Researcher: The target is human aspartate dehydrogenase domain-containing protein (ASPDH): MADRGPWRVGVVGYGRLGQSLVSRLLAQGPELGLELVFVWNRDPGRMAGSVPPSLQLQNLAALGERRPDLVVEVAHPKIIHESGAQILRHANLLVGSPSALSDQTTERQLLEASQHWDHAVFVARGALWGAEDIRRLDAAGGLRSLRVTMATHPDGFRLEGPLAAAHSPGPCTVLYEGPVRGLCPFAPRNSNTMAAAALAAPSLGFDGVIGVLVADTSLTDMHVVDVELSGPRGPTGRSFAVHTRRENPAEPGAVTGSATVTAFWQSLLACCQLPSRPGIHLC

The starting nanobody, numbered sequentially along its chain, is: QVQLQESGGGLVQPGSSLRLSCAASGFTFSNAYMHWVRQAPGKGPEWVSNINSGGDWTHYKTSVKGRFSISRDNPSKTLYLQMNSLRPEDSAVYYCTTESEAYAFDSRGQGTQVTVSS

Computed backbone of the complex, before any changes:
């Protein structure tokens, strides 16, 4: 507290995550040395009556006037594609939609802006349990395979393109199995945990981490994430392996489970305590 | 411009093997992740396997793991798919691609037909 100045935080997006973050920043921020300096949403009507008018930013291009230290994106990958480099001109960026980084042009643009303006790109780990362990295993050369299966009720999907027309003939249907990079454009809101896994395991990356998207009609109030990893085969033909299963309560039809909101707040707090360095960092 | 030519398909009985080839040109083959995708009549495209630029990391769709083997020869700019223990559900047109997005058809070749029937 006494050994740090106030961190000026801007929030981009005012959906469920954005509303939770804004509420926590207003209530707890001052004690943590954080000051909310703007909120922006594509539909500004959603902020009326709940965000003080002085904090409402009408034009995202004007964010520099608020002099943020950190801008937190909790809107959609499109914001990162369209505005990520512009944000990095003025502030560190916490990406809440890591599926945006599956696009190689976007990733390159963010890295270039990060280097040029000396601002960090932080990425929230979201619902990915064990992200730090995955990162450490990958860095040690101990990761050979990483598969992330996300299962939810069909009503919880916000799918695009060919996946939007996908048929689910039974109570449990695999909608997609393949590289995370191939899924992200068609499931931009439902692939963030898989994208976080790809970023945690750069040796595999978006082409080497395998994502599986499952529609399961029995999951009326739950999101399930299974992470399966293995290392290189040893002399005996066996491999180190880990399987984790995270069951995350969710409102029917919700894209984001309730535990993910709390985890994102923790990622925000962690970002504020890290040194500002160029590059992409999972937090 | 990227050019990909698939070959090696055919009509075979269940349990048979086939080896598909993909001749590549118009890009730096040795720098690219390469993928096999397939499409059966009336179905959407389906990712099958991929291989990194060095050829040492391979990944497979669950339904083909253990039966299919992807490989590459960077000097000859050729991608391969060894398909063993073929099943009727493997019947499809097989395409190679540099794009991890299985639904991006504009940069695919003509493909090679694999038909598995008794």
């Amino acid at each position: 507290m006494a050994d740090r100045g106030p961190w000026r935080v801007g929030v981009v997006g005012y959906g469920r995550l954005g509303q939770s973050l804004v509420s926590r920043l207003l209530a707890q921020g001052p004690e943590l040395g954080l000051e909310l300096v703007f909120v922006w949403n594509r539909d500004p009507g959603r902020m009326a009556g709940s965000v003080p008018p002085s904090l409402q930013l009408q034009n995202l291009a004007a964010l520099g006037e608020r002099r943020p230290d950190l801008v937190v994106e909790v809107a959609h990958p499109k914001i990162i594609h369209e505005s990520g480099a512009q944000i990095l001109r003025h502030a560190n960026l916490l990406v809440g939609s890591p599926s945006a980084l599956s696009d190689q042009t976007t990733e390159r643009q963010l890295l270039e802006a990060s280097q040029h303006w000396d601002h960090a790109v932080f990425v929230a780990r979201g619902a990915l349990w064990g992200a730090e362990d995955i990162r450490r295993l990958d860095a040690a050369g101990g990761l050979r395979s990483l598969r992330v299966t996300m299962a939810t009720h069909p009503d919880g999907f916000r799918l695009e393109g060919p996946l939007a027309a996908a048929h689910s003939p039974g109570p449990c249907t695999v909608l997609y199995e393949g590289p995370v990079r191939g899924l992200c454009p068609f499931a931009p809101r439902n692939s963030n945990t898989m994208a976080a896994a790809a970023l945690a395991a750069p040796s595999l990356g978006f082409d080497g981490v395998i994502g599986v998207l499952v529609a399961d009609t029995s999951l009326t109030d739950m999101h399930v994430v299974d992470v399966e990893l293995s290392g290189p085969r040893g002399p005996t033909g066996r491999s180190f392996a880990v399987h984790t299963r995270r069951e995350n309560p969710a409102e029917p039809g919700a894209v984001t489970g309730s535990a993910t909101v709390t985890a994102f707040w923790q990622s925000l707090l962690a970002c504020c305590q890290l040194p500002s360095r160029p590059g992409i960092h999972l937090c | 411009q990227v050019q990909l030519q698939e070959s090696g398909g055919g009509l075979v009985q269940p349990g048979s093997s086939l080896r598909l080839s993909c001749a590549a040109s118009g890009f730096t083959f040795s720098n690219a992740y390469m993928h096999w995708v397939r499409q059966a009549p009336g179905k959407g495209p389906e990712w099958v396997s991929n291989i990194n630029s060095g050829g040492d990391w391979t990944h497979y769709k669950t339904s083909v793991k253990g039966r299919f083997s992807i490989s590459r020869d960077n000097p000859s700019k050729t991608l391969y798919l060894q398909m063993n223990s073929l099943r009727p559900e493997d019947s499809a047109v097989y395409y190679c691609t540099t794009e991890s997005e299985a639904y991006a058809f504009d940069s695919r070749g003509q493909g090679t037909q694999v038909t598995v029937s008794s």

Modeller: All structures and binding effects here are computed predictions, not laboratory measurements.

Researcher: What does the first round, binder Trp57 to Phe in CDR2, do?

Modeller: It ranks far lower, so the start remains the baseline. Trp57 rests against the target's Arg144, Ser203 and Leu204. With Phe, the nanobody has no reliable placement, so contacts cannot explain the drop.

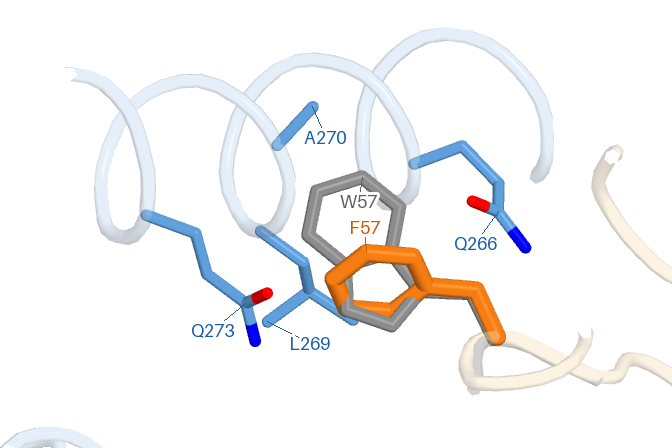
Trp57 to Phe, with the old binder overlaid on the new pose, the old side chain gray, the new orange, and target Gln266, Leu269 and Gln273 blue. Each close-up shows one of several predicted models, with close polar atoms joined by dashes; the discussion ignores those that don't recur across predictions.

Researcher: What about Trp57 to Leu, with Ser100 to Gln in CDR3?

Modeller: Computed binding stays about level, and neither is kept. Leu57 retains target Arg144 and Leu204 but loses Ser203. Gln100 still touches target Pro179, exchanging contact with Arg181 for a backbone hydrogen bond to Gly182. The mutations could be neutral or could offset each other.

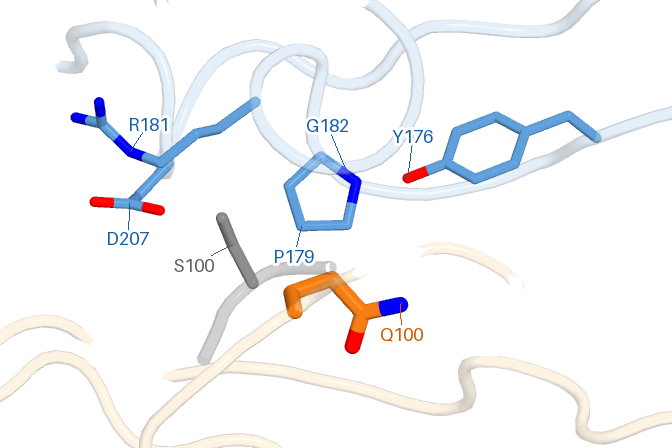
Ser100 to Gln beside target Pro179, Arg181 and Gly182.

Researcher: And Trp57 to Tyr with His59 to Asn, both in CDR2?

Modeller: That pair comes out ahead in the prediction and becomes the baseline. Tyr57 touches the same residues as Trp. Asn59 preserves the hydrogen bond to target Gly208's backbone and the contact with Ile210, though it no longer packs against Gly208. Smaller side chains may fit more easily here, but neither can be credited alone.

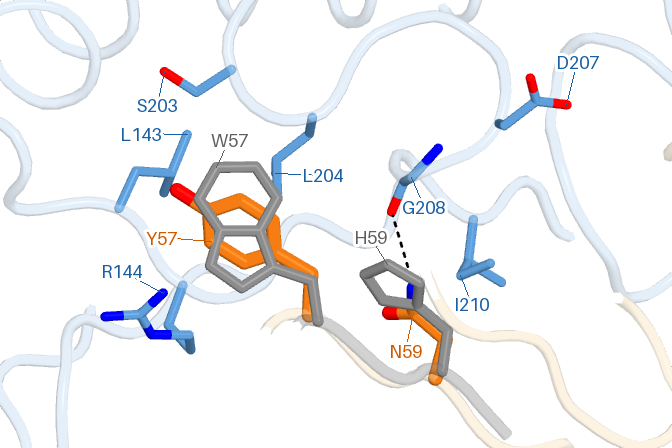
Trp57 to Tyr and His59 to Asn, with target Arg144, Leu204, Gly208 and Ile210.

Researcher: Staying in CDR2, how do Asn50 to Gln and Asn59 to His fare?

Modeller: Computed binding goes down sharply, and both are dropped. In the baseline, these asparagines hydrogen-bond to the target backbone at Asp207 and Gly208, respectively. The variant has no dependable pose. Gln's extra carbon might misplace its amide, but that is inference.

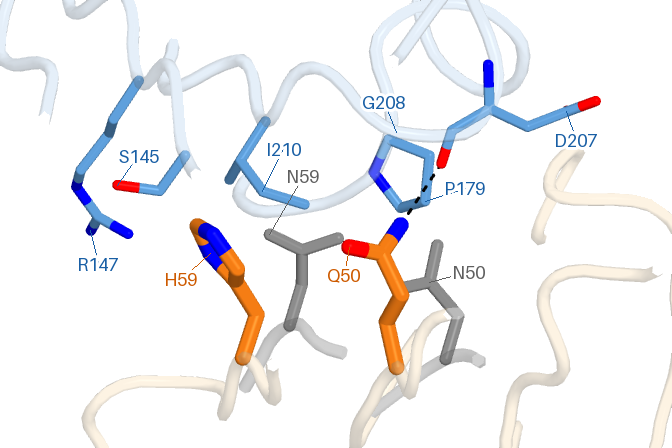
Asn50 to Gln and Asn59 to His, with target Asp207, Gly208 and Ile210.

Researcher: What does Glu101 to Tyr in CDR3 do?

Modeller: It ranks about the same, so Glu stays. Tyr extends the contact from target Gly182 to Pro185 and Phe186, but the binder's Tyr103 loses its own contact with Phe186. Packing seems to be redistributed with little net benefit.

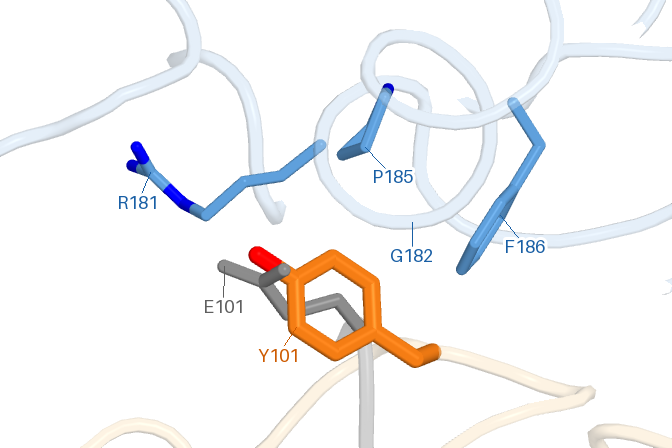
Glu101 to Tyr near target Gly182, Pro185 and Phe186.

Researcher: Suppose a round pairs Asn50 to Asp with Asn59 to His?

Modeller: It falls far behind in the prediction, and the baseline holds. No trustworthy pose shows what becomes of the backbone hydrogen bonds. Asp lacks Asn's donor group and would bring negative charge near target Asp207. Since the start accommodates His59, position 50 is the likelier cause in both pairings, though it is not isolated.

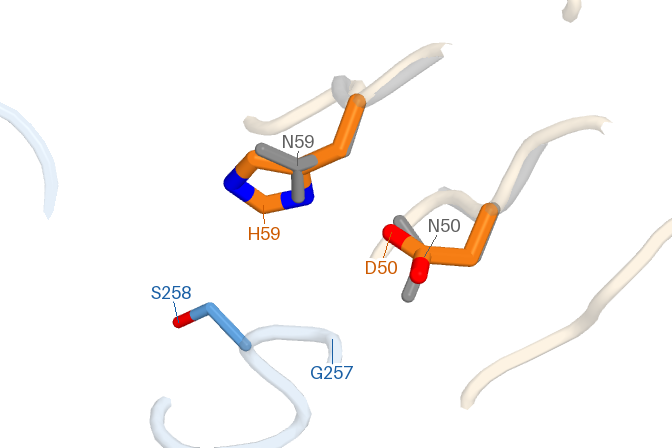
Asn50 to Asp and Asn59 to His, with the old binder overlaid on the new pose and target Gly257 and Ser258 shown.

Researcher: How about Tyr57 to Leu alone?

Modeller: Computed binding goes up, and Leu57 joins the baseline. It gives up target Ser203 while staying against Arg144 and Leu204. An aromatic ring is evidently unnecessary, and a branched hydrocarbon may better suit the target's leucine and the nonpolar stem of its arginine.

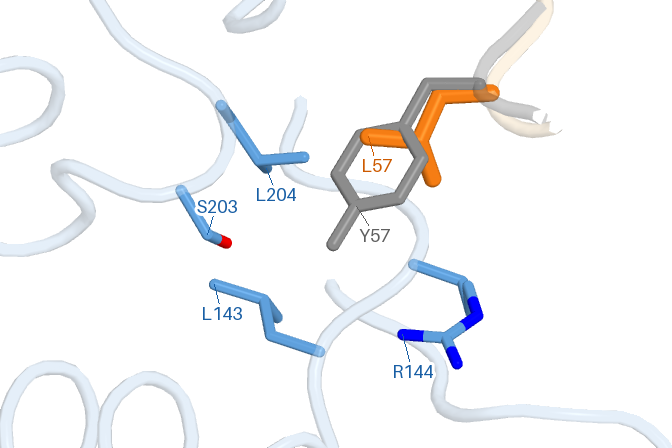
Tyr57 to Leu beside target Arg144, Ser203 and Leu204.

Researcher: What happens with Ser100 to Ala and Ala102 to Pro in CDR3?

Modeller: The design ranks slightly higher, and both carry forward. Ala100 loses serine's hydrogen bond to target Asp207 but keeps Pro179 and adds Arg181. Position 102, previously without a lasting contact, now meets target Tyr176. The backbone of binder Asp56 also gains a hydrogen bond to target Arg144. Proline may steady the loop, though the small gain belongs to the pair.

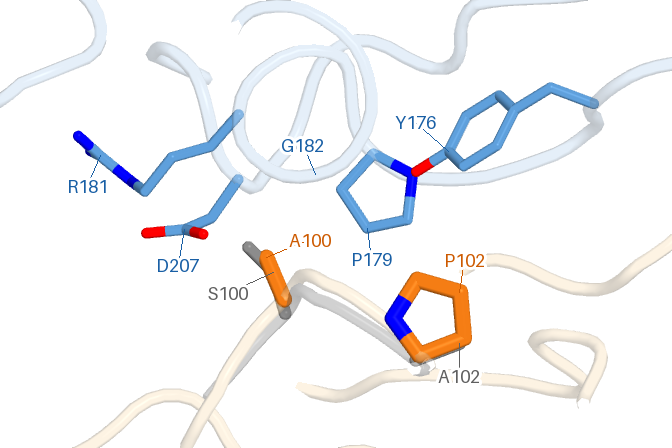
Ser100 to Ala and Ala102 to Pro, with target Tyr176, Pro179 and Arg181.

Researcher: And Ala100 to Tyr?

Modeller: The prediction is essentially unchanged, so Ala remains. Tyr keeps target Pro179 and trades Arg181 for Tyr176 and Gly182. Neighbouring binder residues gain contacts, while binder Asp56 loses its hydrogen bond. Touching more surface need not improve a design.

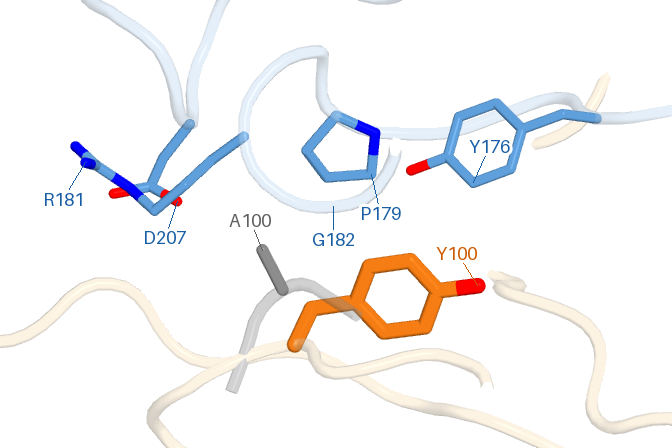
Ala100 to Tyr among target Tyr176, Pro179 and Gly182.

Researcher: How does Ala100 to Gln compare with the baseline?

Modeller: It ranks lower and is set aside. Gln hydrogen-bonds to target Arg181 and Asp207 but leaves Pro179. Binder Leu57 also loses target Leu204, and binder Glu101 sits near the like-charged target Asp103. The new bonds may not repay those costs.

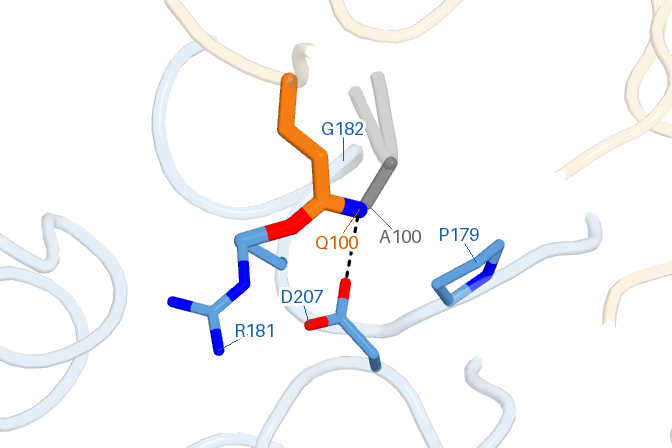
Ala100 to Gln, with the old binder overlaid on the new pose and target Pro179, Arg181 and Asp207 shown.

Researcher: What about Tyr33 to Trp in CDR1 with Tyr103 to Trp in CDR3?

Modeller: Together they come out ahead in the prediction, making a new baseline. Trp33 keeps target Asp207 and adds Gly208. Trp103 keeps target Pro162 and Phe186 and adds Leu163 and Tyr176. Its broader ring plausibly covers that largely hydrophobic patch better, although either mutation could supply the gain.

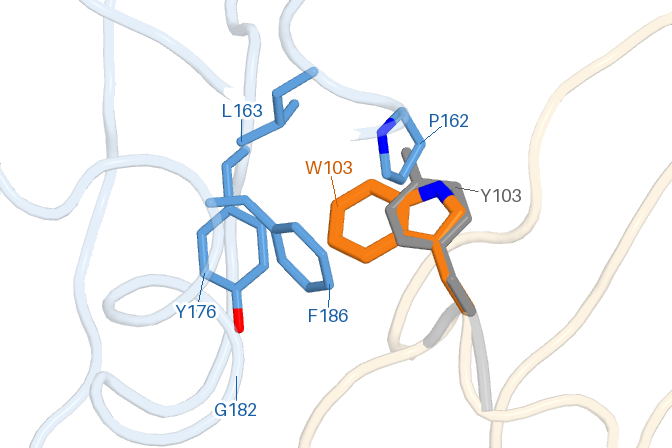
Tyr103 to Trp among target Pro162, Leu163, Tyr176 and Phe186.

Researcher: What does His35 to Ala in CDR1 change?

Modeller: Computed binding hardly moves, and His stays. It only grazes target Pro179 and Asp207, while Ala makes no consistent contact, suggesting that this position contributes little.

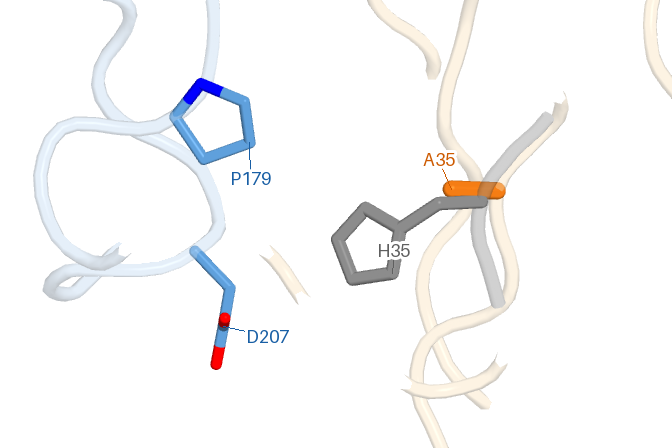
His35 to Ala, with target Pro179 and Asp207.

Researcher: And Trp33 to Tyr with Leu57 to Asp?

Modeller: That combination ranks far lower and is discarded. Tyr33 keeps target Asp207 and Gly208, but Asp57 merely brushes target Arg144 and Leu204, where Leu packs. Binder Asn59 loses its hydrogen bond too. Earlier baselines tolerate Tyr33, so I suspect the charge at 57 suits this spot poorly, despite the nearby arginine.

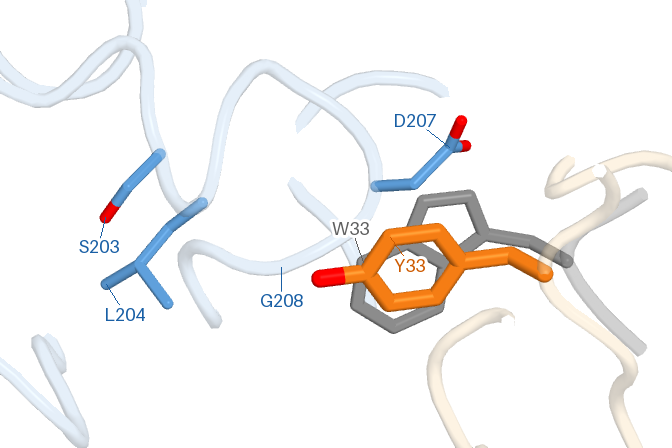
Trp33 to Tyr near target Asp207 and Gly208.

Researcher: How do Trp33 to His and Trp103 to Ala fare?

Modeller: Computed binding goes down, so both tryptophans stay. His33 keeps target Asp207 but loses Gly208, and Ala103 keeps target Pro162 and Phe186 but loses Leu163 and Tyr176. Binder Asn59's hydrogen bond again disappears. Reduced coverage is a plausible cause, with each mutation's share unknown.

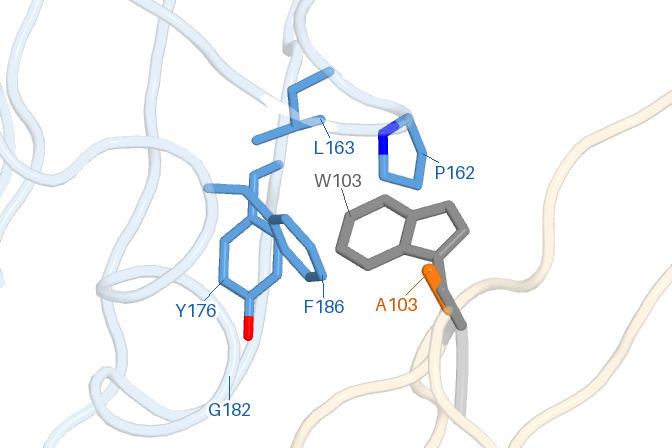
Trp103 to Ala, with target Pro162, Leu163, Tyr176 and Phe186.

Researcher: Which design ranks highest overall?

Modeller: The one carrying Tyr33 to Trp, Trp57 to Leu, His59 to Asn, Ser100 to Ala, Ala102 to Pro and Tyr103 to Trp. It ranks far above the start, with a confidently predicted interface: QVQLQESGGGLVQPGSSLRLSCAASGFTFSNAWMHWVRQAPGKGPEWVSNINSGGDLTNYKTSVKGRFSISRDNPSKTLYLQMNSLRPEDSAVYYCTTEAEPWAFDSRGQGTQVTVSS

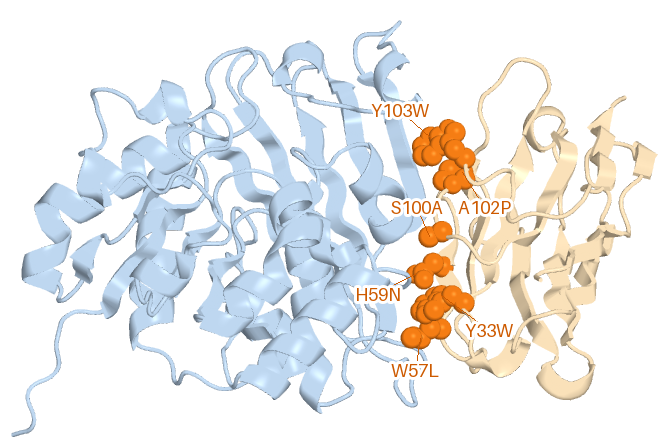
The whole final complex, with the target pale blue, the binder pale orange and side chains that differ from the start as orange spheres.

Researcher: So what does this target want from a binder?

Modeller: Around the target loop bearing Leu204, Asp207 and Gly208, the predictions favor Leu at binder position 57 and short, neutral amides at 50 and 59 that hydrogen-bond to the backbone. They favor tryptophans at 33 and 103 as a pair, one against that loop and the other over target Pro162, Leu163, Tyr176 and Phe186. Compact Ala100 with Pro102 adds a little.

The binder's framework also contributes contacts, though it is never varied: Trp47 lies against target Gly178, Pro179 and Ile210, Tyr60's backbone bonds to target Arg147, and Lys61 and Thr62 hold target Glu177 through a salt bridge and hydrogen bonds.

In the binder, the predictions disfavor Phe57 and Gln100 as single mutations. Among combinations, they argue against Gln50 or Asp50 with His59, Asp57 with Tyr33, and His33 with Ala103.